# A nanobody against the sulfur carrier protein ThiS

The target was ThiS from Formicincola oecophyllae, a small sulfur carrier of the kind used in thiamine biosynthesis. The site comprised β-strands, a neighboring helix and the surrounding loops.

Target sequence: MPQRAETAPEAGGGHFILNGERYALPLGKAPLSLAQVLEALSVEPYQVATAHNGQFIPQGARKARMVRAGDRVEVIAPMQGG

Starting nanobody: QVQLQESGGGLVQAGGSLRLSCAASGSIKRLGDMDWDRQAPGKQRELVATISRSGDTDYADSVKGRFTISRDNAKNTVYLQMNSLKPEDTAVYYCNALALTRSNSIAAYWGQGTQVTVSS

Backbone model:
Amino acid sequence: MPQRAETAPEAGGGHFILNGERYALPLGKAPLSLAQVLEALSVEPYQVATAHNGQFIPQGARKARMVRAGDRVEVIAPMQGG
Amino acid sequence: QVQLQESGGGLVQAGGSLRLSCAASGSIKRLGDMDWDRQAPGKQRELVATISRSGDTDYADSVKGRFTISRDNAKNTVYLQMNSLKPEDTAVYYCNALALTRSNSIAAYWGQGTQVTVSS
């Protein structure tokens, strides 16, 4: 397996759009579930609403919802008290 | 920028136990999913166990009931408790972590591996 492995990120897994910005997916580990994307972004899963390609995805469905190259993801934090 | 270092491998008799550790260091904000993979000689690398930051776990069928993954987020460390070891568990064990880079990439970081050898 890689010895002297290059630590530079591998960006060959394609890109998705998160809140209007392009994000690269990892080579060799894509697609990621929406839950994995939030974990990598350090997002607290119960503190946000998420949509994938225009469809609301509740927290319990995120592990089954795969994010692929070209997809759109929206992550929205509720207002305080809301 | 993230370095992962495995430890705790070694030679153990069938039926025995080992505990692997993998500590992350470097420019670490927060790590996402952390995994243990293994690769035996002549075989492809396979996922053994995964754990999310919140503690959700999943295991390969071949290790369910025998291996337990856990993590300590304050130490950026993941563990693999391996009980009831069998010769077929012999492999190099690698840890892996997902993290967001500064260039809007979700990257996978790998350790160098630790050898586990289970003798009859």

All structures and binding outcomes here were computed rather than measured. Numbering runs sequentially along each chain, without an antibody scheme. Each trial made replacements in the incumbent, the best nanobody up to that point.

## The strand edge and the helix

Trial 1 combined D35F, R53M, I106L and A108M. Binder D35 had formed a salt bridge with target K29, which binder A108 also touched. Binder R53 had a backbone hydrogen bond with target E39, and binder I106 lay against target F16, P26, L32, V37 and A40. Modeling suggested much looser binding than at the start. No reliable pose emerged, and no single replacement could be blamed.

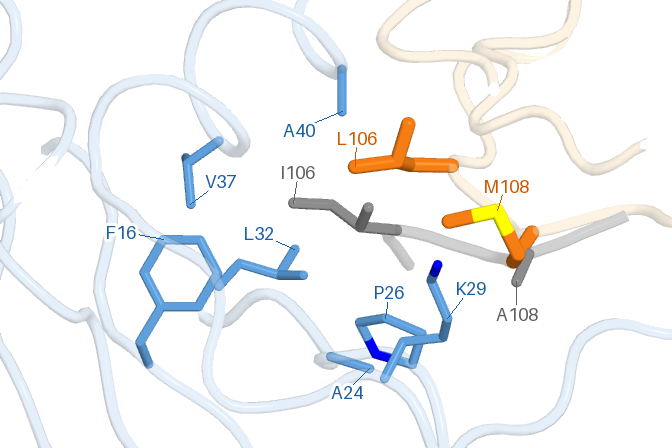
I106L and A108M laid onto the earlier pose, with old side chains gray, new ones orange and target residues, including F16, K29 and L32, blue. In every panel, a dashed line is a polar contact in that particular model; the description keeps to bonds found in a majority of the models.

Trial 2 made S52L, R53H, T57A and S105L. The serines had grazed target E39 and A24, respectively, the arginine had bonded to E39, and the threonine had no steady partner. This binder was predicted to bind more tightly and became the incumbent.

Binder L52 now rested on target E39, binder H53 kept the backbone bond, and binder L105 covered target E10, A24, L25 and P26. The pose shifted, giving up the polar bonds to target K29 while binder N104 gained a hydrogen bond to target E21. The leucines plausibly helped by burying more surface, though neither was tested alone.

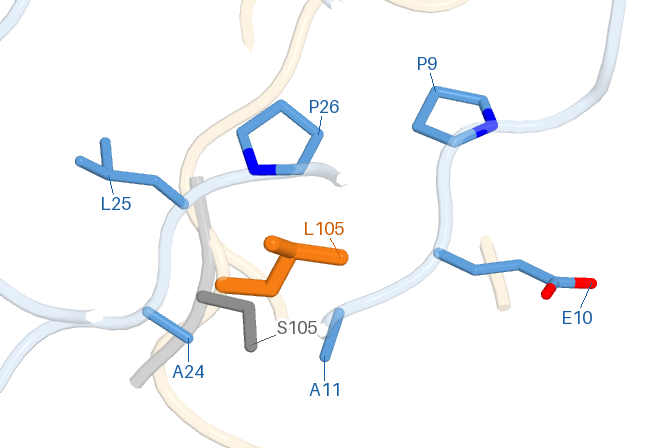
S105L beside target E10, A24, L25 and P26.

Trial 3 paired L31E with I106Y. The leucine had no lasting contact, whereas the isoleucine sat among target F16, Y23, L32, A40 and L41, its backbone bonded to that of A24. Predicted binding was severely impaired, and the pose was uncertain. Tyrosine may have been too long and polar for this hydrophobic patch.

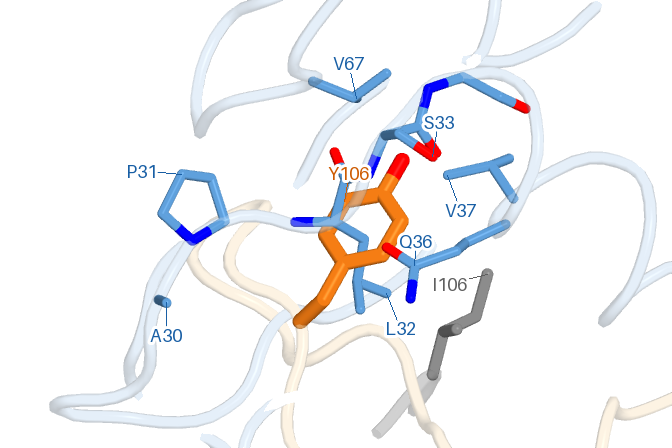
I106Y laid onto the earlier pose near target L32, Q36 and V37.

Trial 4 introduced G32I and Y109F. The glycine had brushed target E39 and A40, and the tyrosine had leaned on target P9. Modeling suggested a far looser complex than the incumbent's, with no settled geometry. Since phenylalanine keeps the aromatic ring, crowding of the helix by isoleucine seemed the likelier cause.

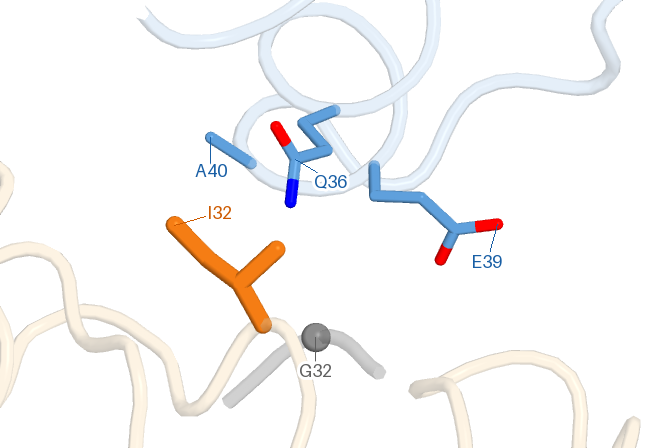
G32I beside target Q36, E39 and A40.

Trial 5 tested L52I and L105M, replacing one leucine on target E39 and another on target E10 and A24 through P26. The binder was expected to bind much less tightly and could not be placed reliably. Both replacements remained hydrophobic, so side-chain shape probably mattered at one or both positions.

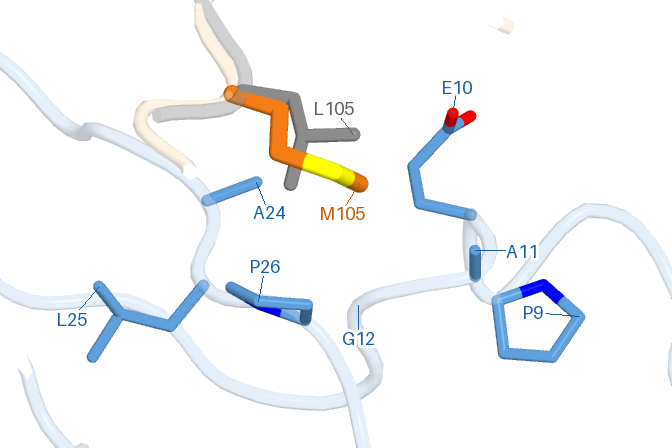
L105M with target E10, A24, L25 and P26.

Trial 6 made H53N, at the backbone bond to target E39, and I106W, in the patch around target F16 and L32. Computed binding was greatly impaired. There was no dependable pose to inspect, but an indole could well have overfilled the space between strand and helix.

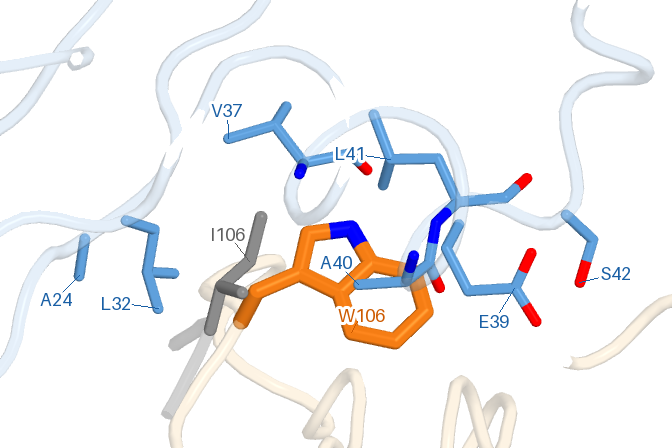
I106W laid onto the earlier pose near target L32, V37 and A40.

## CDR3 and its flanks

Trial 7 combined L52T and A108D. The leucine had lain against target E39, and the alanine had just reached target P9. The modeled complex suggested tighter binding, and this became the incumbent.

Both new residues made only glancing contact, the threonine with target E39 and the aspartate with target P9 and Q36. However, binder D33 and H53 gained hydrogen bonds to target E39. The benefit may thus have been indirect, through better seating on the helix.

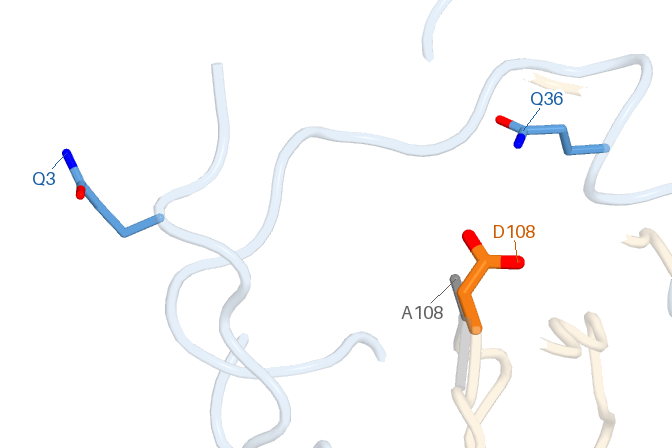
A108D with target Q3 and Q36.

Trial 8 brought G32E, L100D, L105Y and D108E. Binder L100 had touched target Y23 and L41, and binder L105 target E10, A11 and A24 through P26; the other two only skimmed the surface. This binder was predicted to hold far less tightly and had no clear pose. Carboxylates beside acidic target E39 and on a hydrophobic surface were both plausible costs.

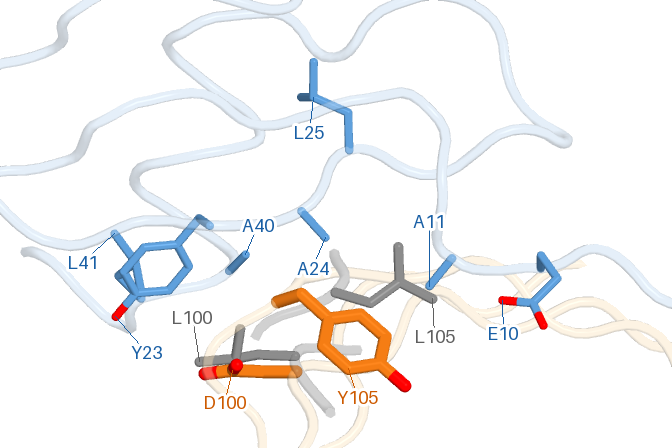
L105Y and L100D near target E10, Y23, A24 and L41.

Trial 9 made L98I and L105I. The first leucine had rested on target Q36, E39 and A40, and the second had spanned the target's strand edge and N-terminal loop. Modeled binding was strongly impaired. Binder I98 lost target E39, binder I105 kept only target A11 and A24, and binder D33 and H53 lost their hydrogen bonds to target E39. Branching nearer the backbone probably cost reach at one or both sites.

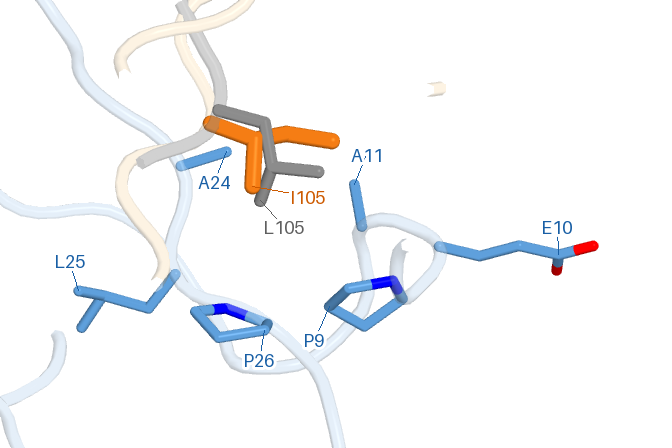
L105I with target E10, A11, A24 and P26.

Trial 10 combined H53R, N104G, L105S and I106L. The histidine had hydrogen-bonded to target E39 and E44, and the asparagine to target E21, R22 and A24. The leucine and isoleucine had covered the patches around target L25 and F16. Modeling suggested much looser binding, without a trustworthy pose. Glycine and serine may have left CDR3 too flexible and bare to pair with the target strand.

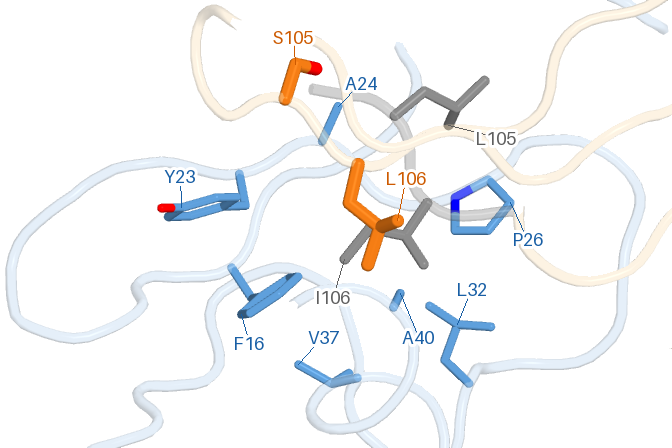
I106L and L105S near target F16, Y23, A24 and L32.

Trial 11 tested G32R and D108G, where the old residues had lightly touched target E39 and A40, and target P9 and Q36, respectively. The binder was expected to bind far less tightly, and its placement was unresolved. Arginine might have complemented target E39 in charge, so its bulk, or the lost aspartate, was the likelier problem.

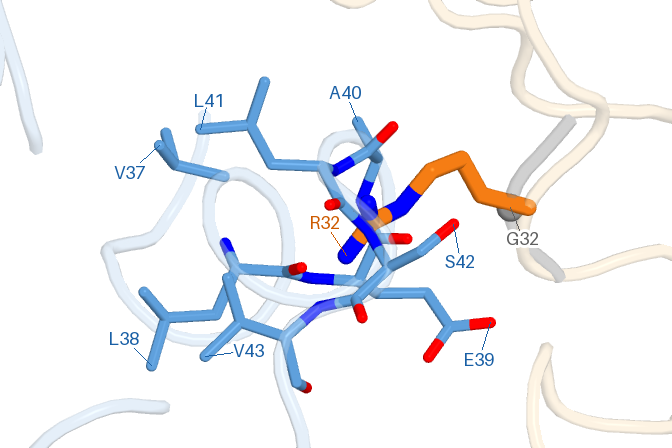
G32R laid onto the earlier pose near target E39, A40 and S42.

Trial 12 introduced S54Y, N104Y, I106M and D108N. The serine had grazed target E44, and the aspartate target P9 and Q36, while the asparagine and isoleucine had held the strand at target A24. Predicted binding was sharply impaired.

Binder Y54 engaged target S42 and E44, and binder M106 added target V37 and L41. But binder Y104 lacked the hydrogen bonds to target E21 and R22, and those to target E39 also vanished. Extra packing apparently could not repay the lost polar bonds.

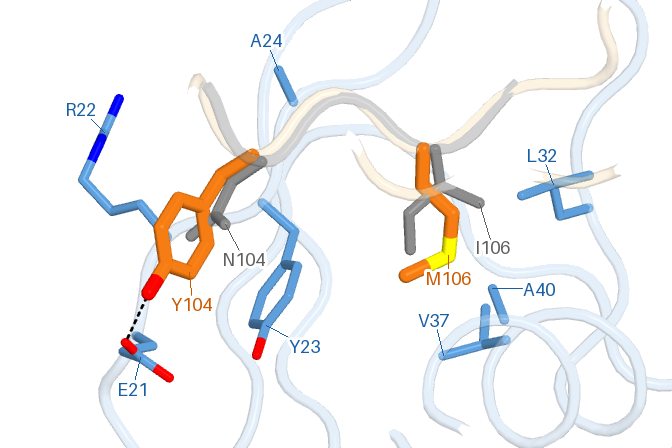
I106M and N104Y with target E21, R22, Y23 and L32.

## CDR1 and its neighboring loops

Trial 13 paired G32W, at the glycine skimming target E39 and A40, with L105M, at the leucine over target A24 through P26. Modeling suggested a much looser complex and gave no firm pose. Tryptophan probably crowded the helix, though L105M had also been part of trial 5 and could have contributed.

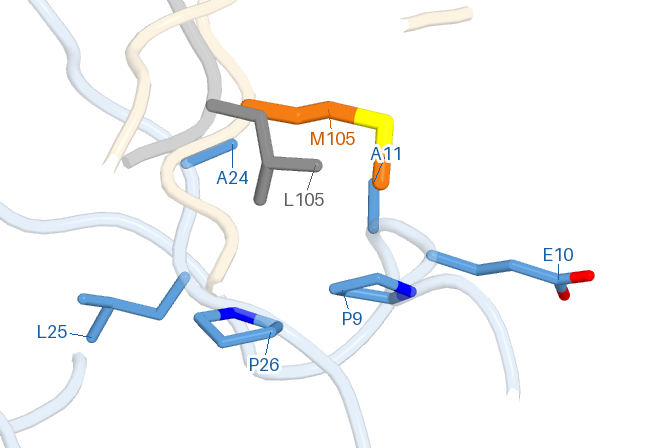
L105M laid onto the earlier pose near target E10, A24 and P26.

Trial 14 made R30V, H53D, L100K and L105K. The arginine had touched target L41, the histidine had bonded to target E39 and E44, and the leucines had covered target Y23 through P26. This binder was predicted to bind much less tightly, with no credible pose. Aspartate likely repelled the glutamates, and the lysines would have been costly to bury.

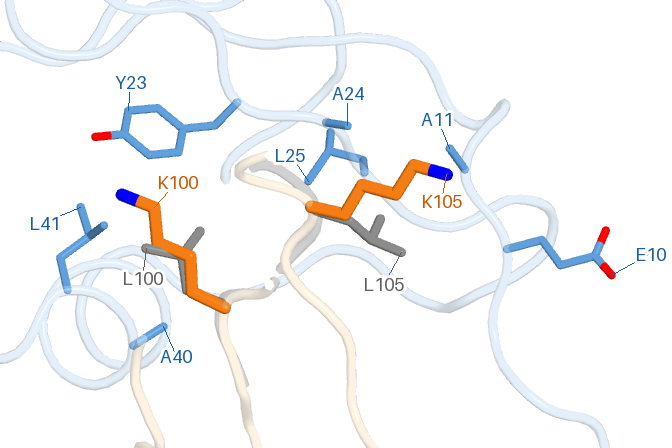
L105K and L100K laid onto the earlier pose near target Y23, L25 and L41.

Trial 15 combined G32H, beside target E39 and A40, with I106Y, where isoleucine had contacted target F16, Y23, L32 and A40. Computed binding was heavily impaired, and no orientation was convincing. Either ring may have needed more room than the interface offered.

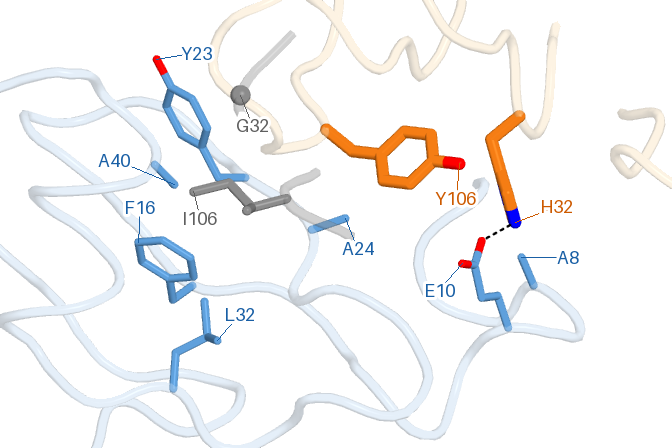
I106Y and G32H with target F16, Y23, L32 and A40.

Trial 16 tested D33Q, L98G, L105R and D108E. Binder D33 and L98 had met the helix around target E39, binder L105 had covered the strand edge, and binder D108 had brushed target P9 and Q36. Modeling suggested far looser binding and left the pose undefined. Losing both leucines probably removed too much nonpolar packing.

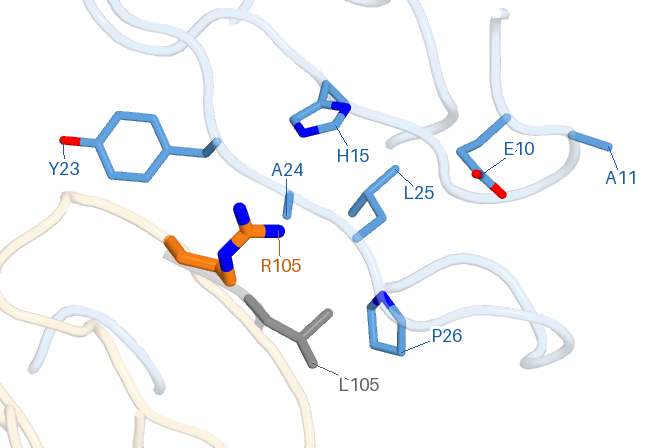
L105R near target E10, A24, L25 and P26.

Trial 17 made D33Y and T52L. The aspartate had a backbone hydrogen bond with target E39 but also put a like charge beside it, while the threonine scarcely reached that glutamate. This binder was predicted to bind more tightly and became the incumbent.

Binder Y33 kept the backbone bond and packing and added a hydrogen bond to target Q36, while binder L52 again lay on target E39. Relief of repulsion and the added contacts were likely reasons, although the two replacements were not separated.

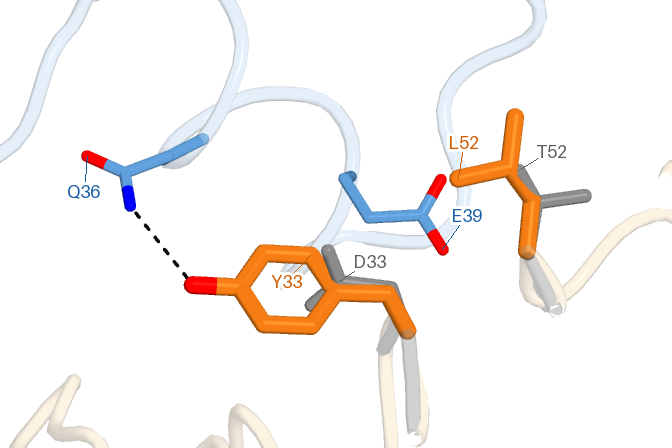
D33Y and T52L with target Q36 and E39.

## The whole interface

The best design came from trial 17. It carried D33Y, S52L, R53H, T57A, S105L and A108D, and its predicted binding was far better than the starting nanobody's.

Final nanobody: QVQLQESGGGLVQAGGSLRLSCAASGSIKRLGYMDWDRQAPGKQRELVATILHSGDADYADSVKGRFTISRDNAKNTVYLQMNSLKPEDTAVYYCNALALTRSNLIADYWGQGTQVTVSS

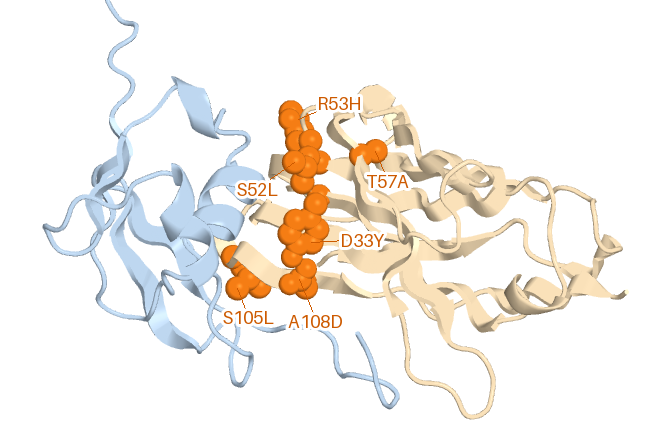
The final complex, with the target pale blue, the binder pale orange and side chains that differ from the start as orange spheres.

The predictions favored a binder that held both strand edge and helix. Along the strand, binder N104 and I106 paired with the backbone of target A24. The preferred side chains were a compact hydrogen-bonding asparagine at 104, leucine at 105 to span target E10 and A24 through P26, and isoleucine at 106 for the hydrophobic patch. Binder L98 and L100 extended the nonpolar contact to target A40 and Y23.

At the helix, the predictions favored surrounding target E39 with binder Y33, H53 and L52, keeping its hydrogen bonds without an adjacent carboxylate, although threonine also served at 52. They disfavored variants with bulk at binder G32, aromatic rings at 106, charges at 100 or 105, or even conservative replacements of L105 and I106. Because replacements always came in groups, each of these single-position preferences remained an inference.